Target, a MEKHLA domain-containing protein: MDAAMSLQPWQMPEIQDWTQILLDSYEQGLGRSLIPRNTDRLEEAEALFKVPFVVVSHNGAADPLLNYGNQTALDLWELEWSQFCGLPSRLTAEPDQRETRSQMLSDALAKGYIDNYSGIRISSQGRRFRIDRATIWTLRQPDGQPCGQAATFTEWYFLD

Starting design, a 71-residue minibinder: QNSEDWTEFMLAQMELFRRRMRRNPGRGGSSRAFRKSLRRLLEIFERWFRKSPGNDDARETLKFFLRILRR

A model of the two together, with the target as the first chain:
């Protein structure tokens, strides 16, 4: 068994770097911390991966691809990390919800965040669930360049 | 950063647990998933607690978590 198959996402240096972007951008946009902060990048990456609320993100491409989902998100979408990362973000919404989702994401990019998003999502197994009061924020590199968007929410309800 | 930040964060997670239990009794498996997530987070809190063992608020928070998770 090679070491890559035994590493958790939060142990990978590139994911630790991305976690800093997620957390720093959240503070910059919302003026408060998503989780307690310290100087230990590994501890912060582990904490964010293991919190009991969903955290997901995608890159800033024209058709954004998912590039982070914590364990709570992976459990909810019923995917492993390697399956989750790389999926087009738009495929997680029901077709009739995609226009509203696109408009909200555009607003979040322009404004820096939105904290009242609601919508219906579908797991990889077809389970529909409703999200209430999601926060969406713009992700920025240290130089200020936008590099994606992230969402977090604490409540969801299965519709079946 | 400090013990007060983690204590407040952990208490907020317990309040979310109580809300989920009250709002959705018997609807879906969200309480099981939330309990699993709390157990994961407790591992982090216990590690932090070992670095600051004299903090009374952190100790009481740990005891509270352990009681909830034993159910």

The binder met the site with two helices. Helix 1 lay across the target's hydrophobic I35, P36 and V51–F53 and reached its T154–Y157 loop. Helix 2 faced the target's A47 and a charged rim including E43, E46, K50 and D75. All structures and binding effects here, however believable, were computed rather than measured. Residues belong to the binder unless marked as the target's.

With F9Y and Q13N, the starting design was predicted to remain the better binder. In helix 1, F9 had rested on target I35, P36, V51 and F53, and Q13 on target P52 and F53. The variant could not be placed reliably. A hydroxyl in that greasy patch or a shorter reach at 13 could have been responsible.

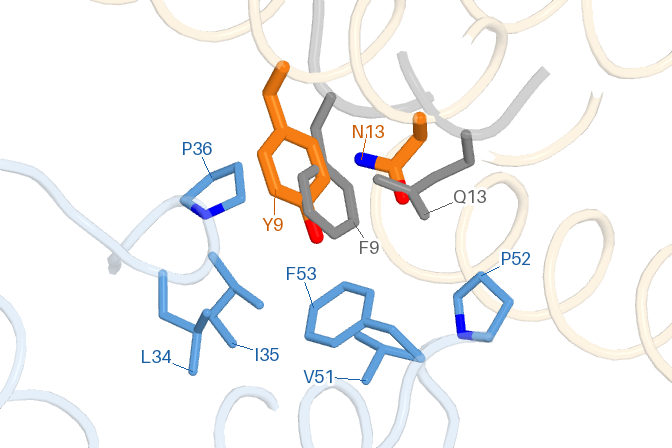
F9Y and Q13N near target I35, P36 and V51–F53, with old side chains gray, new ones orange and target residues blue. The close-ups each come from a single predicted structure, whose polar contacts are dashed; the text follows the consensus of the predictions, so the two can differ.

Predicted affinity following R40T and L42I, both in helix 2, came out higher, and both were kept. T40 still touched target K50 but gave up arginine's contact with target Q71 and salt bridge to target D75. Position 42 made no lasting contact either way. F45 and W48 newly reached target P36 and A47, so the helix may have seated better.

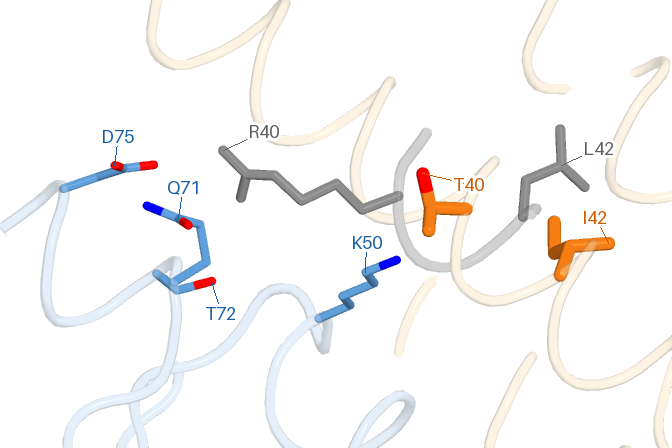
R40T and L42I, with target K50, Q71, T72 and D75.

D5R, R20N, I44L and R47M together made the binder more potent in the model than the best design so far, and all were carried forward. The pose shifted. L44 traded target E46 for V51, while M47 replaced a salt bridge with packing against target E43, E46 and A47. N20 hydrogen-bonded to the target's T154 backbone, and R5 only grazed the target. Closer nonpolar packing plausibly helped, but no swap could be credited alone.

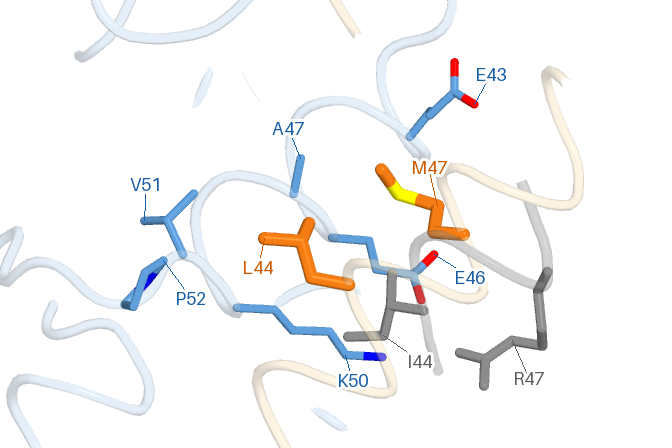
I44L and R47M near target E43, E46, A47, K50 and V51, with the old binder laid onto the new pose.

For A33L, binding was expected to be stronger than for the best design so far, and the swap stayed. Alanine had made no consistent contact from helix 2, whereas leucine reached target D75 and F158. It probably filled space beside the aromatic ring.

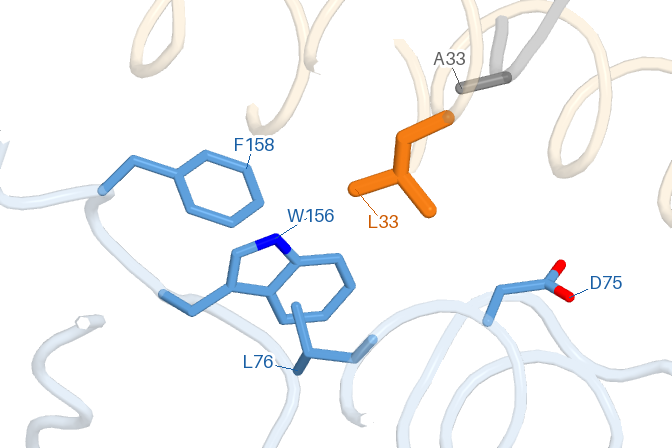
A33L, with target D75, L76, W156 and F158.

Where W6Q and M47Y were made, predicted affinity fell sharply, and both were dropped. W6 in helix 1 and M47 in helix 2 had both leaned on target A47, with W6 also covering target P36. No dependable pose emerged. Either lost nonpolar surface at 6 or a crowding ring at 47 might explain it.

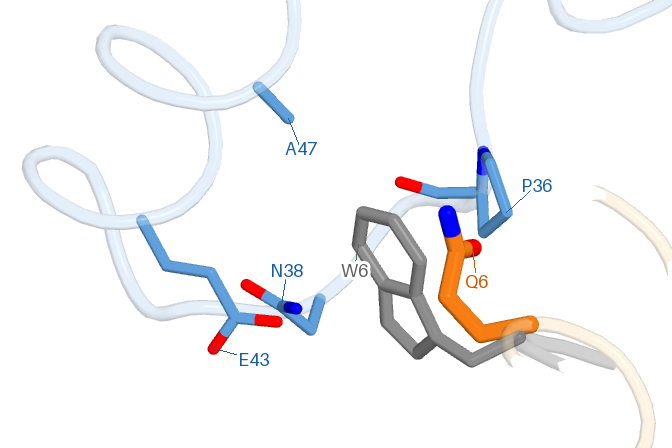
W6Q near target P36 and A47, with the variant laid onto the earlier design's pose.

W6I and K36R left the modelled binder about as sticky as before and were not kept. I6 merely brushed target P36, but W48 moved onto target P36 and A47, perhaps compensating. In helix 2, R36 preserved the salt bridge to target D75 and also touched target Q71.

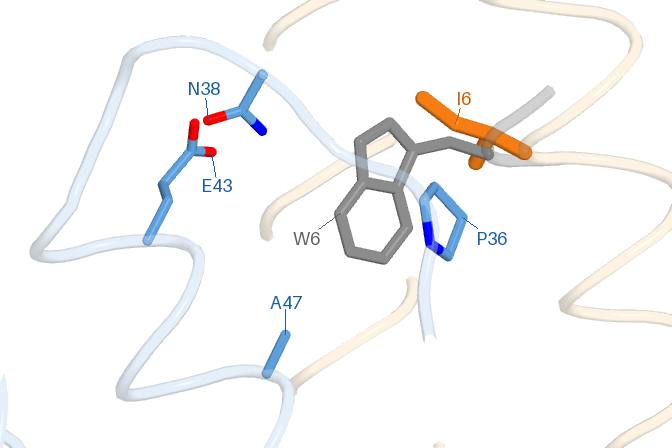
W6I, with target P36, N38, E43 and A47.

With K51S, the best design so far was roughly matched in predicted binding, and K51 stayed. This helix 2 lysine had formed salt bridges to target D40 and E43, while serine hydrogen-bonded only to the latter. Those charge pairs apparently added little, as is common near solvent.

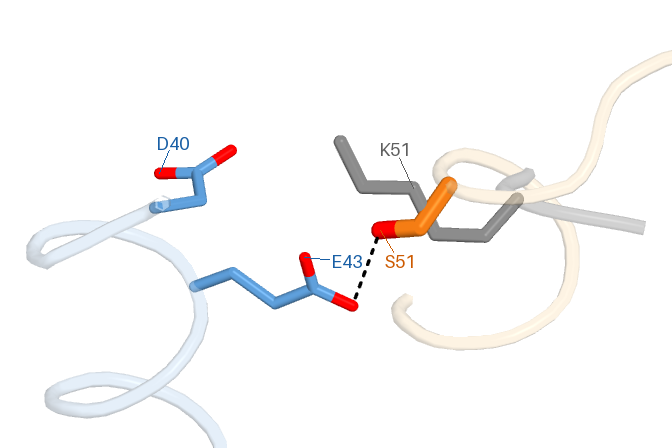
K51S, with target D40 and E43.

Computed affinity following W6H and G29W was essentially unchanged, so neither was adopted. H6 held onto target P36 but lost target A47. At the start of helix 2, W29 lay against target R127 and F158, in place of glycine's backbone hydrogen bond to that arginine. Gains and losses may have cancelled.

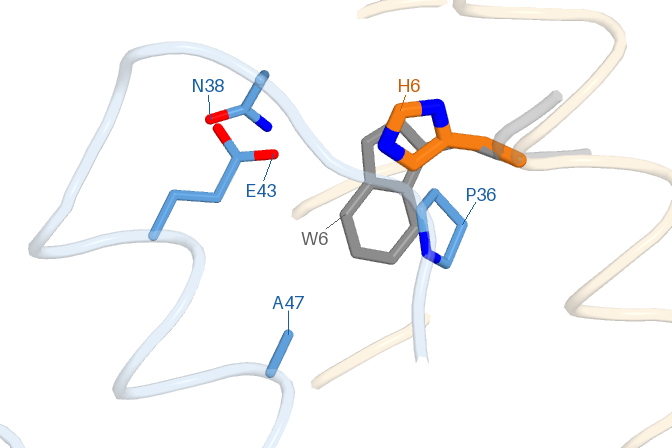
W6H, with target P36, N38, E43 and A47.

R5K and L41A gave a design predicted to be about as potent as the best so far, and it was set aside. Lysine, like arginine, only skimmed target P36. A41 lost leucine's contact with target P52 from helix 2, but F17 reached that proline instead, possibly making up the difference.

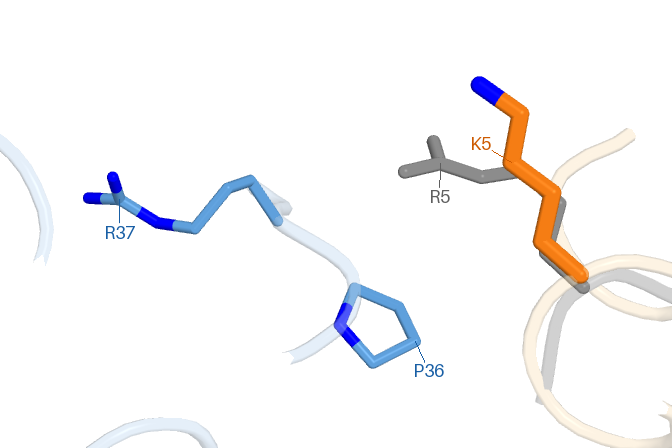
R5K, with target P36 and R37.

For W6V with N24V, expected binding was far weaker, and both were discarded. V6 still touched target P36. In the loop between the helices, N24 had hydrogen-bonded to the backbone of target W156 and F158, which valine's side chain cannot do. Since designs with I6 or H6 had held up, N24V was the likelier cause, though it was never tried alone.

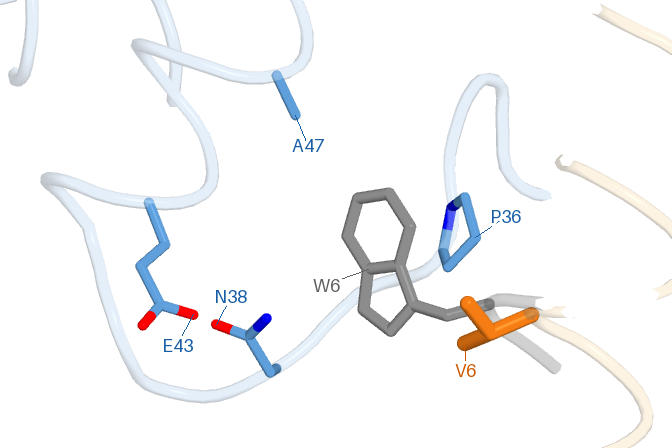
W6V, with target P36, N38, E43 and A47.

Where R23I was made, modelled affinity held about level, and R23 remained. At the end of helix 1, isoleucine packed against target E155 and Y157 as arginine had, but without the salt bridge or hydrogen bond. Those polar links therefore seemed dispensable.

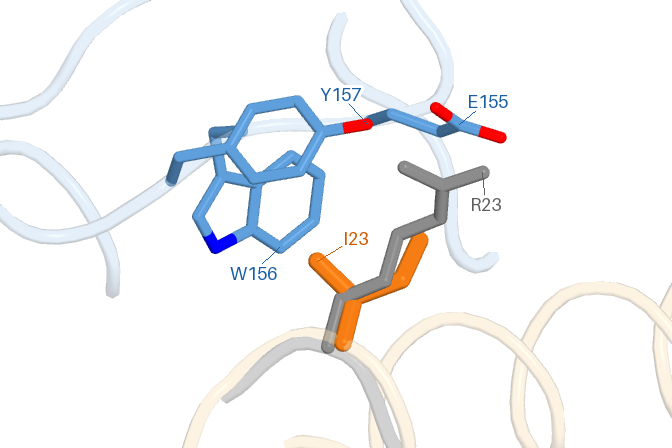
R23I, with target E155, W156 and Y157.

F9L and L33Q rendered the binder much less sticky in the prediction, and neither was retained. The variant had no trustworthy pose. It had lost the ring covering target I35, P36 and V51 and put a polar amide where leucine had met target F158. Either could have loosened a hydrophobic anchor.

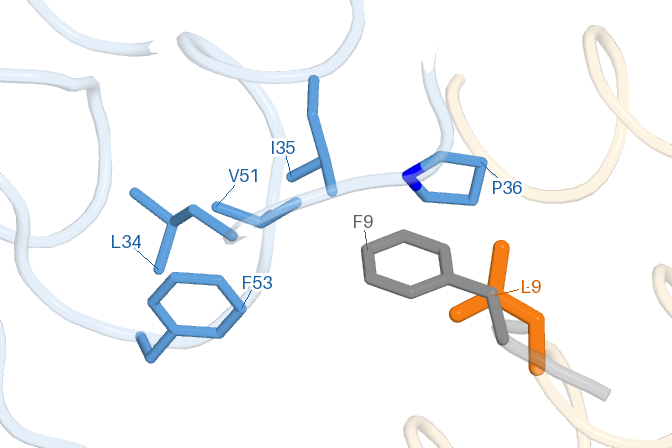
F9L, with target L34, I35, P36, V51 and F53.

With N2Y and S37I, the best design so far was predicted to be outperformed, and both were kept. The old residues had hardly reached the target. Y2, at the start of helix 1, hydrogen-bonded to target N38 and E43. I37, in helix 2, nestled against target P52, T72 and W156, and L33 and F34 also gained that tryptophan. Both swaps plausibly filled unused space.

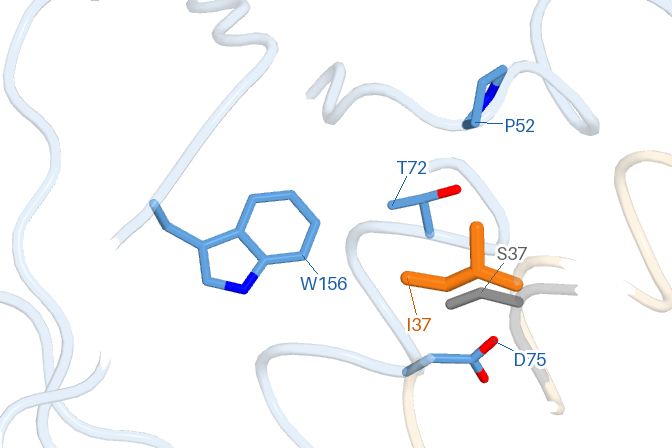
S37I, with target P52, T72, D75 and W156.

Predicted affinity following R27A stayed about the same, and the swap was not taken up. This loop arginine had only glanced off target D160, so there was probably little to lose when alanine fell short.

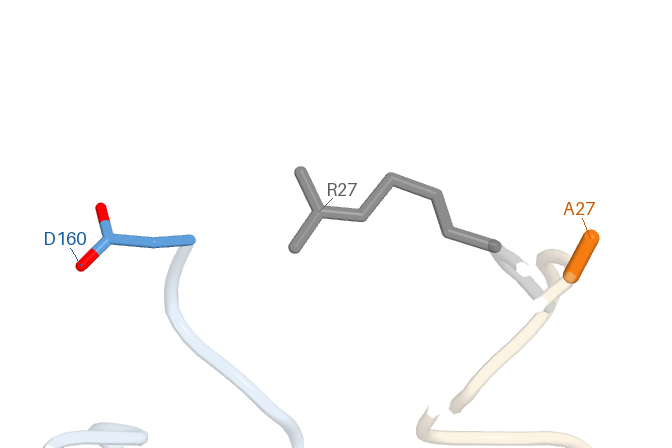
R27A, with target D160.

R5Y left the binder about equally potent in the model, so R5 stayed. Tyrosine rested on target P36 more firmly than arginine had, to no evident benefit. Position 5 seemed peripheral.

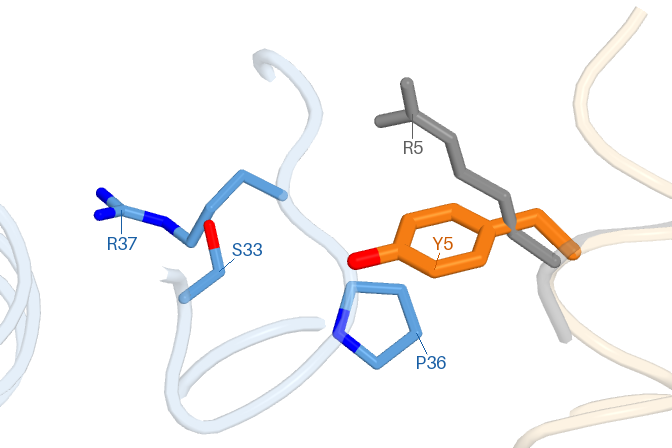
R5Y, with target S33, P36 and R37.

For N20T, L33F, T40S and K51L together, expected binding was far weaker, and all were dropped. T20 hydrogen-bonded to the backbone of target T154 instead of W156, and S40 withdrew from target K50 and Q71. L51 exchanged a salt bridge to target D40 for packing on target E43. F33 kept all of leucine's partners, though F34 lost target W156. These modest changes did not clearly account for so large a fall.

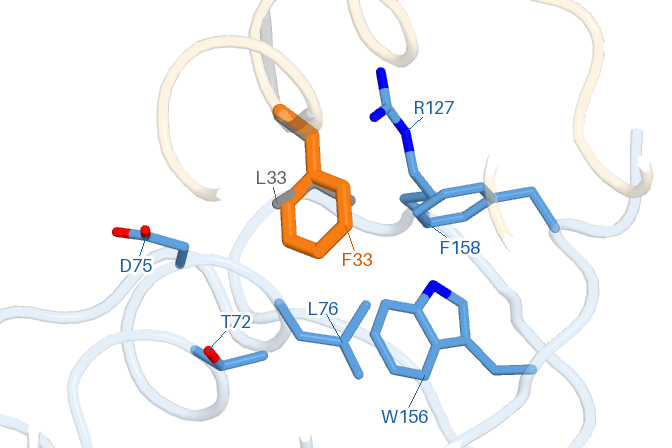
L33F, with target D75, L76, W156 and F158.

Where L41A was made alone, predicted affinity climbed, and the swap was kept. A41 still touched target P52, F17 joined it, and W6 reached target I35. A smaller side chain may have let the helices settle closer. The same swap had been neutral alongside R5K, before Y2 and I37 were present, so its benefit seemed to depend on context.

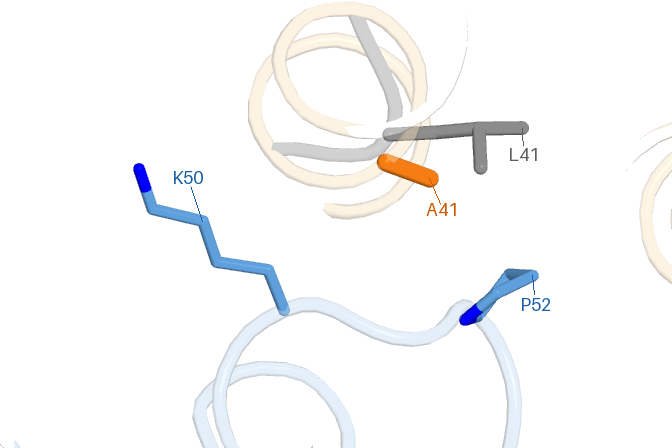
L41A, with target K50 and P52.

That design was the best overall, predicted to bind far better than the start and with a confidently modelled interface. It carried N2Y, D5R, R20N, A33L, S37I, R40T, L41A, L42I, I44L and R47M.

Final design: QYSERWTEFMLAQMELFRRNMRRNPGRGGSSRLFRKILRTAIELFEMWFRKSPGNDDARETLKFFLRILRR

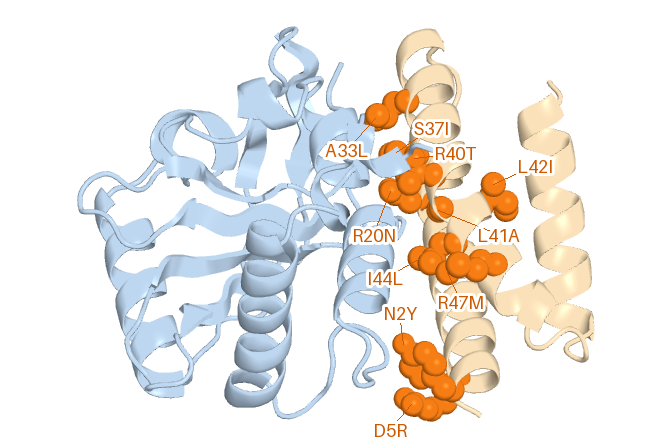
The whole final complex, with the target pale blue, the binder pale orange and side chains that differ from the start as orange spheres.

The predictions favored hydrophobic coverage of two target regions. At the target's I35, P36, A47 and V51–F53, that meant F9, L44 and W6, although isoleucine or histidine at 6 was tolerated in paired swaps. Around the target's L76, W156 and F158, it meant medium-sized aliphatic residues, L33 and I37. Between these regions, small A41 suited target P52 once the surrounding swaps were in place. Hydrogen bonds came from Y2 to target N38 and from the short amides N20 and N24 to the target's T154–F158 backbone, while the salt bridges from 23 and 51 appeared optional.

The predictions argued against replacing F9, removing the amides at 20 or 24, making 33 polar or aromatic, and combining Q6 with Y47. Each of those warnings came from designs with several swaps, so no single residue was shown to be the cause.